Scientist: The target is a SnoaL-like protein from Nocardia: MTTSTRTNAELAQAWLDALDNVDNFAPLCAPGAQVWHSNDNIWISFEKAIENVHTVGGLPTMTNRRFTVTDDGFLVQFSGELNGQKIHNTIIVRTENGFATHAEEYIGLELDPAVLGTVSNA

The starting nanobody, numbered sequentially, is: QVKLEESGGGLVQAGGSLRLSCAASGRTFSIFGNGWFRQTPGKERELVAAINTENGITHYADSVKGRFTISRDNAKSTVYLQMNSLKPEDTAVYYCAAFLIFSWNMYWGPGTQVTVSS

Predicted structure:
Amino acid sequence: MTTSTRTNAELAQAWLDALDNVDNFAPLCAPGAQVWHSNDNIWISFEKAIENVHTVGGLPTMTNRRFTVTDDGFLVQFSGELNGQKIHNTIIVRTENGFATHAEEYIGLELDPAVLGTVSNA
Amino acid sequence: QVKLEESGGGLVQAGGSLRLSCAASGRTFSIFGNGWFRQTPGKERELVAAINTENGITHYADSVKGRFTISRDNAKSTVYLQMNSLKPEDTAVYYCAAFLIFSWNMYWGPGTQVTVSS
């Protein structure tokens, strides 16, 4: 069950585990918690985000998962692949009283070396 | 970003069929799922059918099971809704949706009217 006394390290590990089952995000989040993604610069509630993931049956498998505790919460890092595009992501999470309140996800795209052009000093 | 364009809506007699299409363009590799939703005036949008782009698993609203089929042509980034045995209660605006993994959010097409006359 939920605990309001969880450490940020416990929350961070639970966050990583929830990538395999997004229902497990709900008990980690304060009511009205918001998530932001670098790709569109939009905040959306976690409740709505989870609902959207359920509509499509879940998230792709993520690998290379690790976390770092911060003064205001934690961050998590992981990798994945969707439709041939490899990604490397960081989510920075603020916490209060054992619950996540805000998350910022920065999405890194791995370029295929075969499509990298000559570096130009122009 | 992703842009969605729907087609195939219109007027059809009860018992008839329609096929809706939704073509996606732009950063389509970010699409992790597609859906068709519908809305009648005064009501919230309701899910009709959804498909996961990675594993192809589908889900249908009970009211359309056995009559509607969602499918996706990955090469064209196009999703379809085959609607058979249409009933007057299927009359609605049908919206194509794309779930973008990088935002955990739905992007919507403008909608297409389906009208089923008795």

Colleague: All structures here, and all gains, losses or ties in binding, are computed rather than measured.

Scientist: What does changing the binder's phenylalanine 29 to serine do, in CDR1?

Colleague: It is predicted to be tolerated. Phe29 rests against target Gln85 and Leu109, its backbone hydrogen-bonded to Asn83, whereas serine only grazes Leu82 and Asn83. Binder Gln1 also loses its hydrogen bond to target Asn39. These contacts seem dispensable here. The starting design remains the template, the best so far, on which each variant is built.

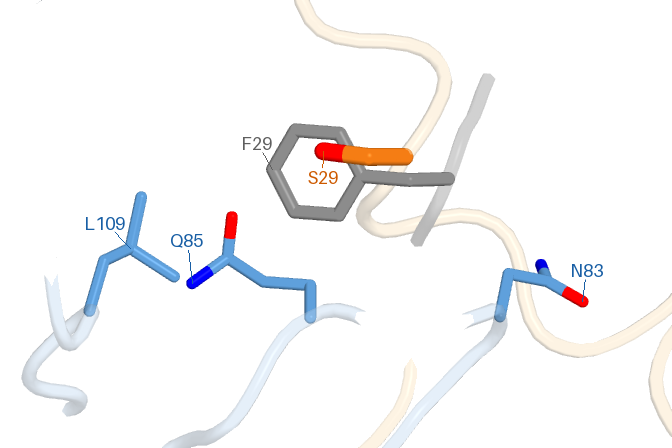
Phenylalanine 29 (gray) to serine (orange), with target Asn83, Gln85 and Leu109 in blue. Each close-up shows one of several predicted models, with close polar atoms joined by dashes; the description keeps to bonds found in a majority of the models.

Scientist: And phenylalanine 29 to glutamine?

Colleague: Computed binding is about level, so the template stays. Although longer than serine, glutamine gives up the same contacts, again suggesting that the ring contributes little in this setting.

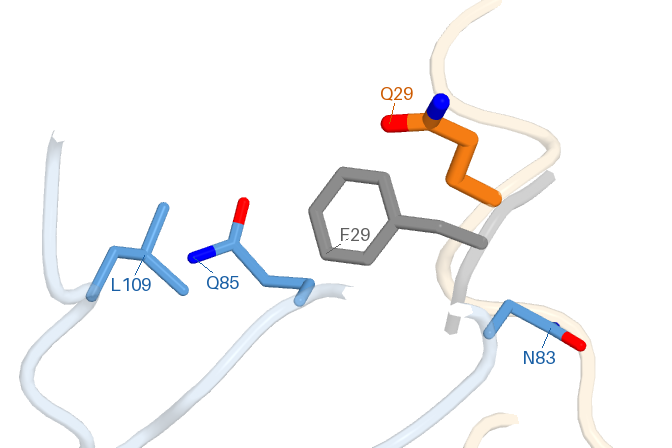
Phenylalanine 29 to glutamine, beside target Asn83, Gln85 and Leu109.

Scientist: What about glycine 33 to asparagine, also in CDR1?

Colleague: That is predicted to be damaging. Gly33 lies just within reach of target Val56, so there may be no room for a side chain. The variant cannot be placed reliably, which leaves that a guess.

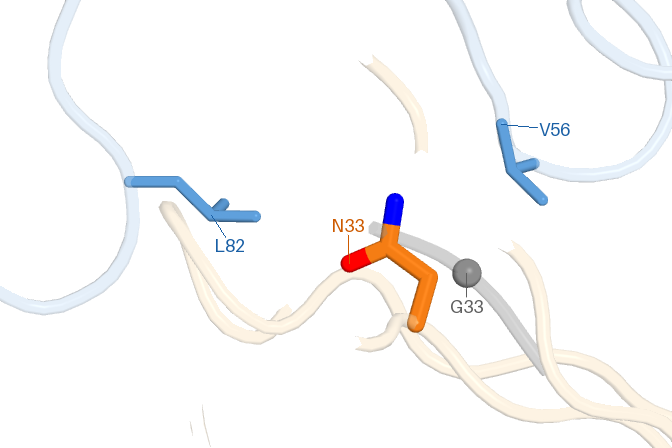
Glycine 33 to asparagine, near target Val56 and Leu82.

Scientist: Suppose we pair glutamate 54 to serine in CDR2 with phenylalanine 102 to leucine in CDR3?

Colleague: The pair is predicted to be tolerated, but is not kept. Glu54 has no steady partner, and serine only brushes target Leu82 and Asn83. Leucine retains Phe102's packing against target Ile87 and Ile107 while losing Asn39 and Leu109. Covering the isoleucines with a hydrophobic side chain may be enough.

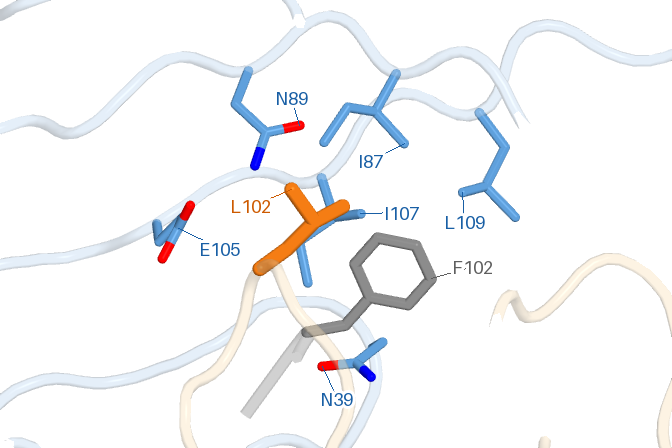
Phenylalanine 102 to leucine, among target Asn39, Ile87, Ile107 and Leu109.

Scientist: How about phenylalanine 29 to tyrosine, with threonine 53 to histidine in CDR2?

Colleague: Computed binding hardly moves, and the template is unchanged. Beforehand, Phe29 lies against target Gln85 and Leu109, and Thr53 skims Asn83. The variant's placement is uncertain, so contacts cannot explain the tie.

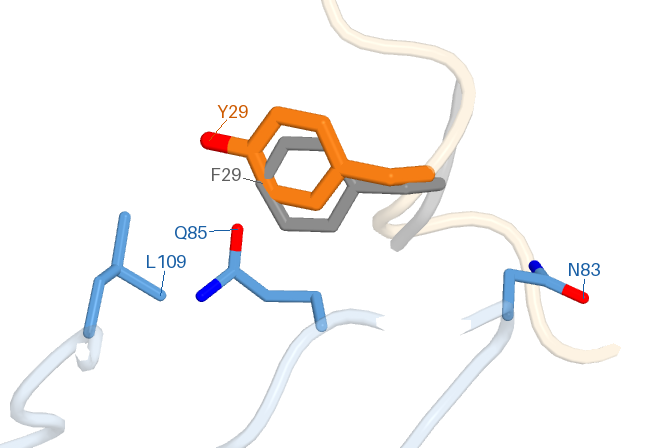
Phenylalanine 29 to tyrosine, with target Asn83, Gln85 and Leu109.

Scientist: And the binder's asparagine 52 to tyrosine, in CDR2?

Colleague: Computed binding goes down. The asparagine hydrogen-bonds to the backbone of target Val56. A bulky ring probably cannot reproduce that short polar link, though the variant has no dependable pose to show it.

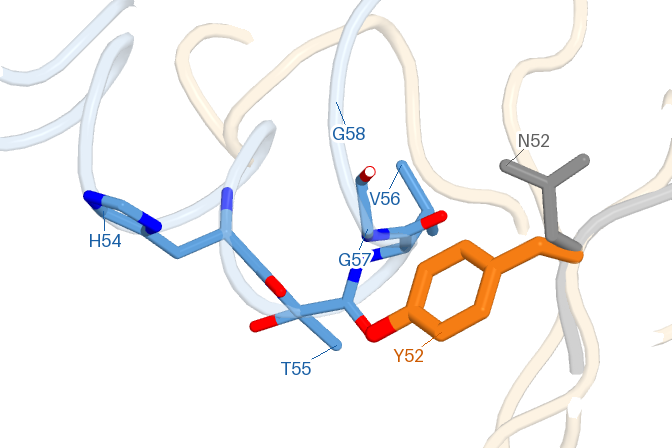
Asparagine 52 to tyrosine, overlaid on the earlier design's pose, near target Thr55, Val56 and Gly57.

Scientist: What happens with methionine 106 to phenylalanine, in CDR3?

Colleague: Computed binding goes up sharply, and this becomes the template. Methionine lies against target Asn52 and Thr55; phenylalanine keeps those and reaches Val56. Binder Asn105 gains a hydrogen bond to target Asn52, while binder Gln1 loses its bond to Asn39. The broad, rigid ring plausibly covers this helix face better than a flexible chain.

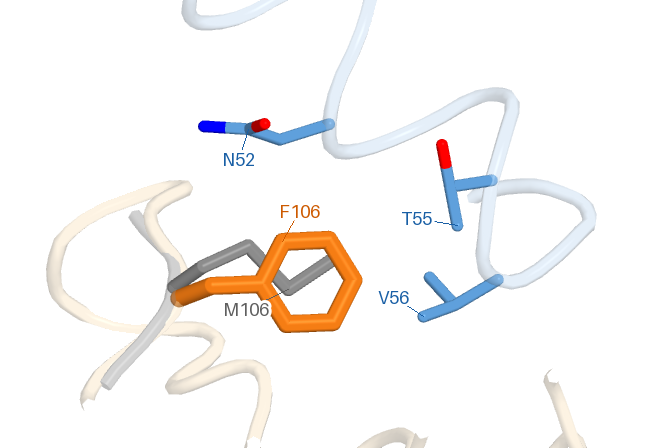
Methionine 106 to phenylalanine, with target Asn52, Thr55 and Val56.

Scientist: What of the binder's asparagine 52 to phenylalanine, with phenylalanine 99 to serine in CDR3?

Colleague: Together they are predicted to be severely damaging. They remove the amide that bonds to target Val56 and the ring covering target Asn52, Val53 and Val56. Either loss could matter; the substitutions come together, and no trustworthy pose emerges.

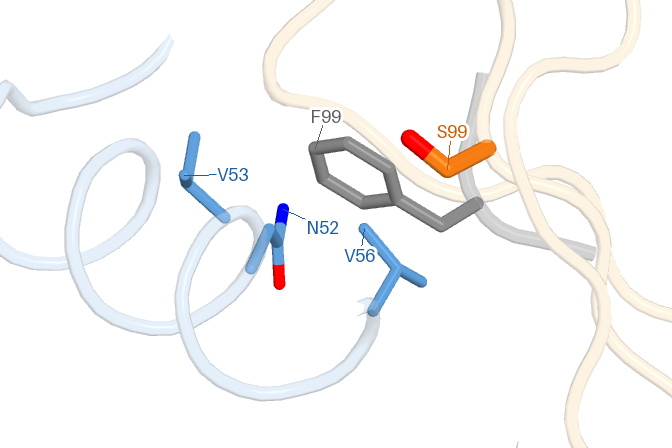
Phenylalanine 99 to serine, facing target Asn52, Val53 and Val56.

Scientist: And threonine 28 to serine, in CDR1?

Colleague: It is predicted to be damaging. Only a methyl group goes, and both residues merely graze target Asn83, so the contacts do not explain it.

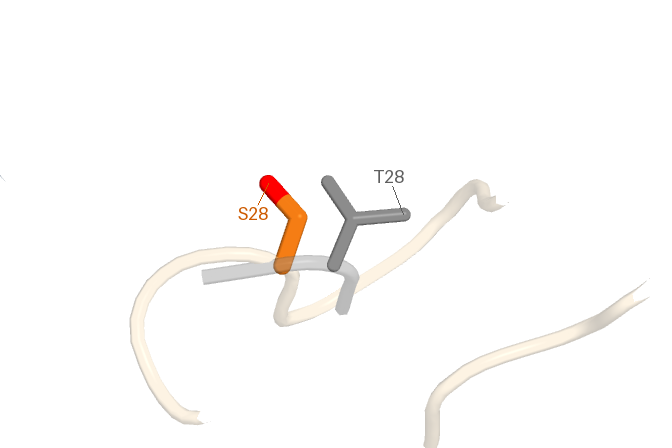
Threonine 28 to serine, with no target residue close enough to draw.

Scientist: How do phenylalanine 32 to tyrosine, in CDR1, and phenylalanine 99 to leucine fare together?

Colleague: Computed binding goes down. Tyr32 keeps target Leu59, Pro60 and Leu82, adds Val56 and Gly58, and hydrogen-bonds to the Gly58 backbone. But Leu99 loses target Val53, binder Ile101 leaves Pro60, binder Phe106 leaves Val56, and binder Asn105 no longer bonds to target Asn52. Looser CDR3 packing may outweigh the gains, though neither substitution can be singled out.

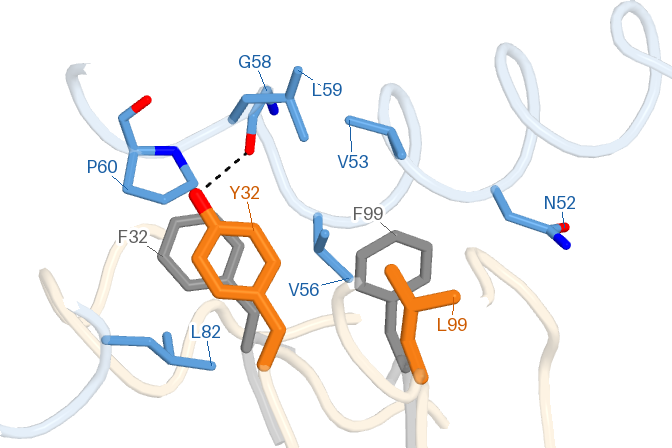
Phenylalanine 32 to tyrosine and phenylalanine 99 to leucine, around target Val53, Val56, Gly58 and Pro60.

Scientist: What about phenylalanine 99 to glutamate with serine 103 to leucine, both in CDR3?

Colleague: Computed binding goes down steeply. In the template, Phe99 covers target Val53 and Val56, and the Ser103 backbone bonds to target His37. Burying a charge against valines would be costly, but the leucine may also interfere, and the variant's pose is unresolved.

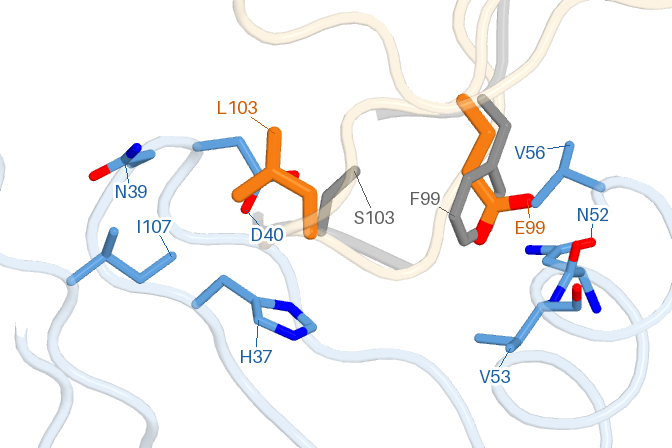
Serine 103 to leucine and phenylalanine 99 to glutamate, near target His37, Val53 and Val56.

Scientist: And phenylalanine 99 to methionine with isoleucine 101 to phenylalanine, in the same loop?

Colleague: This variant is predicted to be advantageous and becomes the template. Met99 holds target Asn52 and Val56 but releases Val53. Phe101 keeps isoleucine's contacts with target Pro60 and Leu82 and extends to Gly80, Glu81 and Ile87. That wider coverage of the strands may help, though neither substitution is tested alone. CDR1 also rearranges: its backbone bonds to target Asn83 go, Phe29 settles against target Asn39 and Ile107, and Ser30 meets target Leu82.

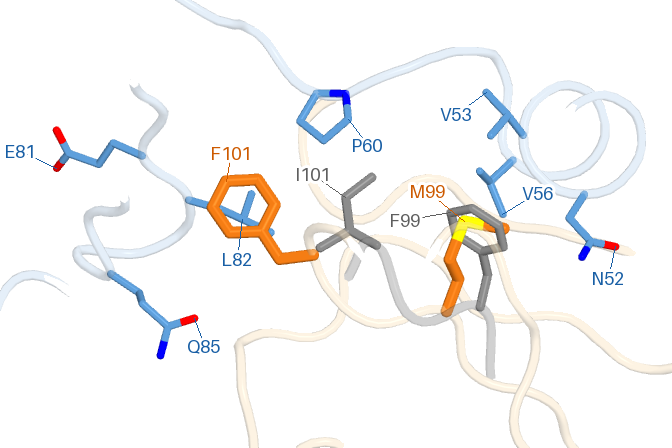
Isoleucine 101 to phenylalanine and phenylalanine 99 to methionine, with target Asn52, Val56, Pro60 and Leu82.

Scientist: What does serine 30 to tyrosine do, in CDR1?

Colleague: It is predicted to be very damaging. Ser30 nestles against target Leu82 and hydrogen-bonds to Gln85 through backbone and side chain. Tyrosine trades these for Leu109, and binder Phe29 comes off target Asn39 and Ile107. The ring seems too large for serine's niche.

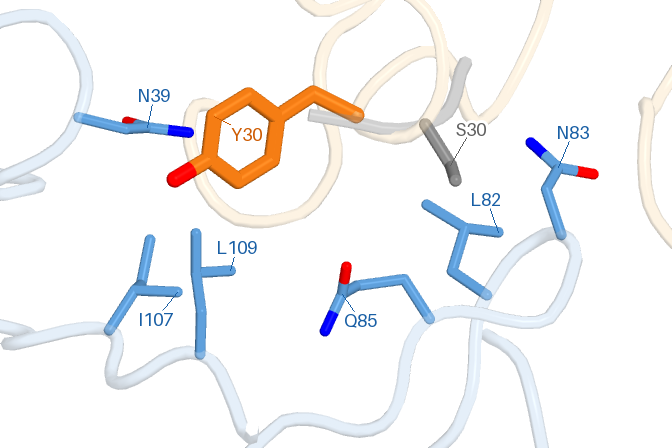
Serine 30 to tyrosine, near target Leu82, Gln85 and Leu109.

Scientist: And phenylalanine 29 to serine, on this template?

Colleague: Here computed binding goes down heavily. The ring's contacts with target Asn39, Ile107 and Leu109 give way to a faint touch on Leu82, and binder Ser30 loses its hold on Leu82 and Gln85. Phe29 now appears to anchor the loop, so a substitution tolerated on one template can be costly on another.

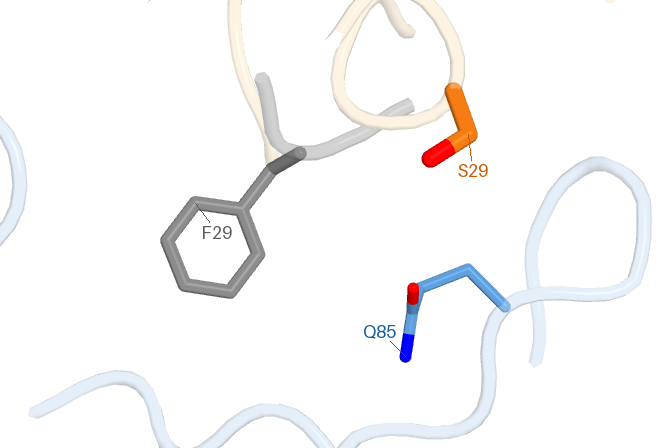
Phenylalanine 29 to serine, with the old binder overlaid on the new pose, near target Gln85.

Scientist: What about histidine 59 to asparagine, in CDR2?

Colleague: Computed binding goes up, making this the template. Histidine scarcely reaches target Thr55, whereas asparagine hydrogen-bonds to its backbone. The compact amide probably suits that geometry better.

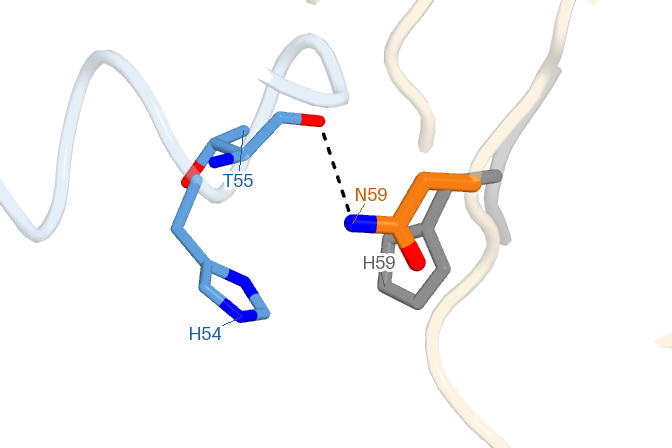
Histidine 59 to asparagine, beside target His54 and Thr55.

Scientist: And phenylalanine 32 to tyrosine by itself?

Colleague: That is predicted to be strongly damaging. Tyrosine keeps the ring's packing and hydrogen-bonds to the backbone of target Gly58, while binder Phe101 gains a backbone bond to Asn39. However, binder Thr28 loses its backbone bond to target Gln85, and Phe29 leaves target Asn39 and Ile107. Accommodating the hydroxyl may displace CDR1, costing more than the new bonds return.

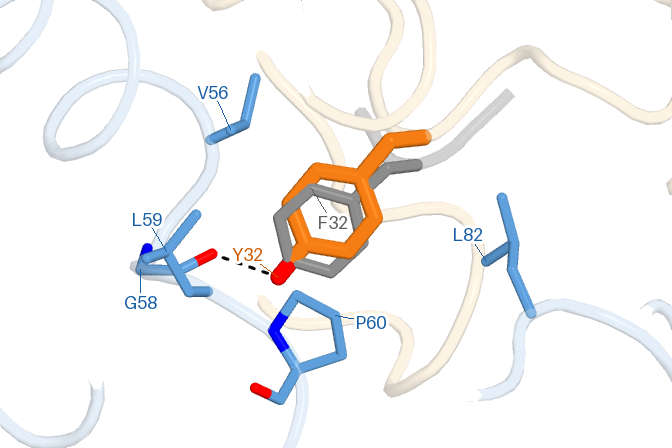
Phenylalanine 32 to tyrosine, among target Val56, Gly58, Leu59, Pro60 and Leu82.

Scientist: Which design comes out best overall?

Colleague: The one combining methionine 106 to phenylalanine, phenylalanine 99 to methionine, isoleucine 101 to phenylalanine and histidine 59 to asparagine. Its predicted binding is far better than the start's, with moderate confidence in the modelled interface.

Its sequence is: QVKLEESGGGLVQAGGSLRLSCAASGRTFSIFGNGWFRQTPGKERELVAAINTENGITNYADSVKGRFTISRDNAKSTVYLQMNSLKPEDTAVYYCAAMLFFSWNFYWGPGTQVTVSS

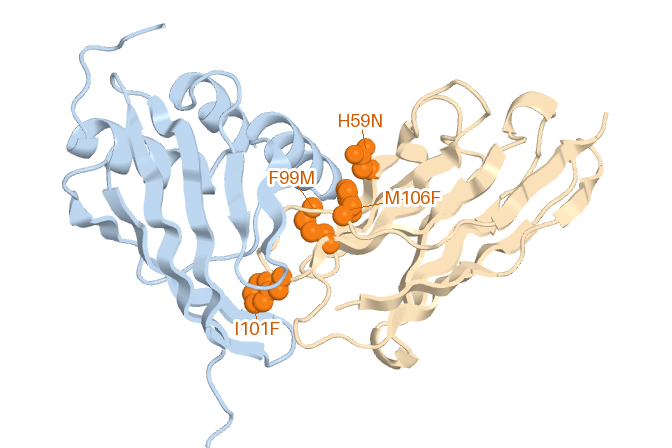
The final complex, with the target pale blue, the binder pale orange and the substituted side chains as orange spheres.

Scientist: So what does this target want from a binder?

Colleague: The predictions favor hydrophobic cover on the target helix around Asn52, Thr55 and Val56, with phenylalanine at binder position 106 and methionine or phenylalanine at 99. Binder Trp104 also lies along that helix, though it is never varied. Around target Pro60, Leu82 and Ile87, they favor binder Phe32 and Phe101, the latter tested only with Met99, and a hydrophobic residue at 102. Once CDR1 rearranges, Phe29 against target Ile107 matters too.

Small polar residues, binder Ser30, Asn52 and Asn59, supply hydrogen bonds. The predictions disfavor bulky rings at binder positions 30 and 52, tyrosine at 32, asparagine at 33, serine at 28, and the combinations that put serine or glutamate at 99.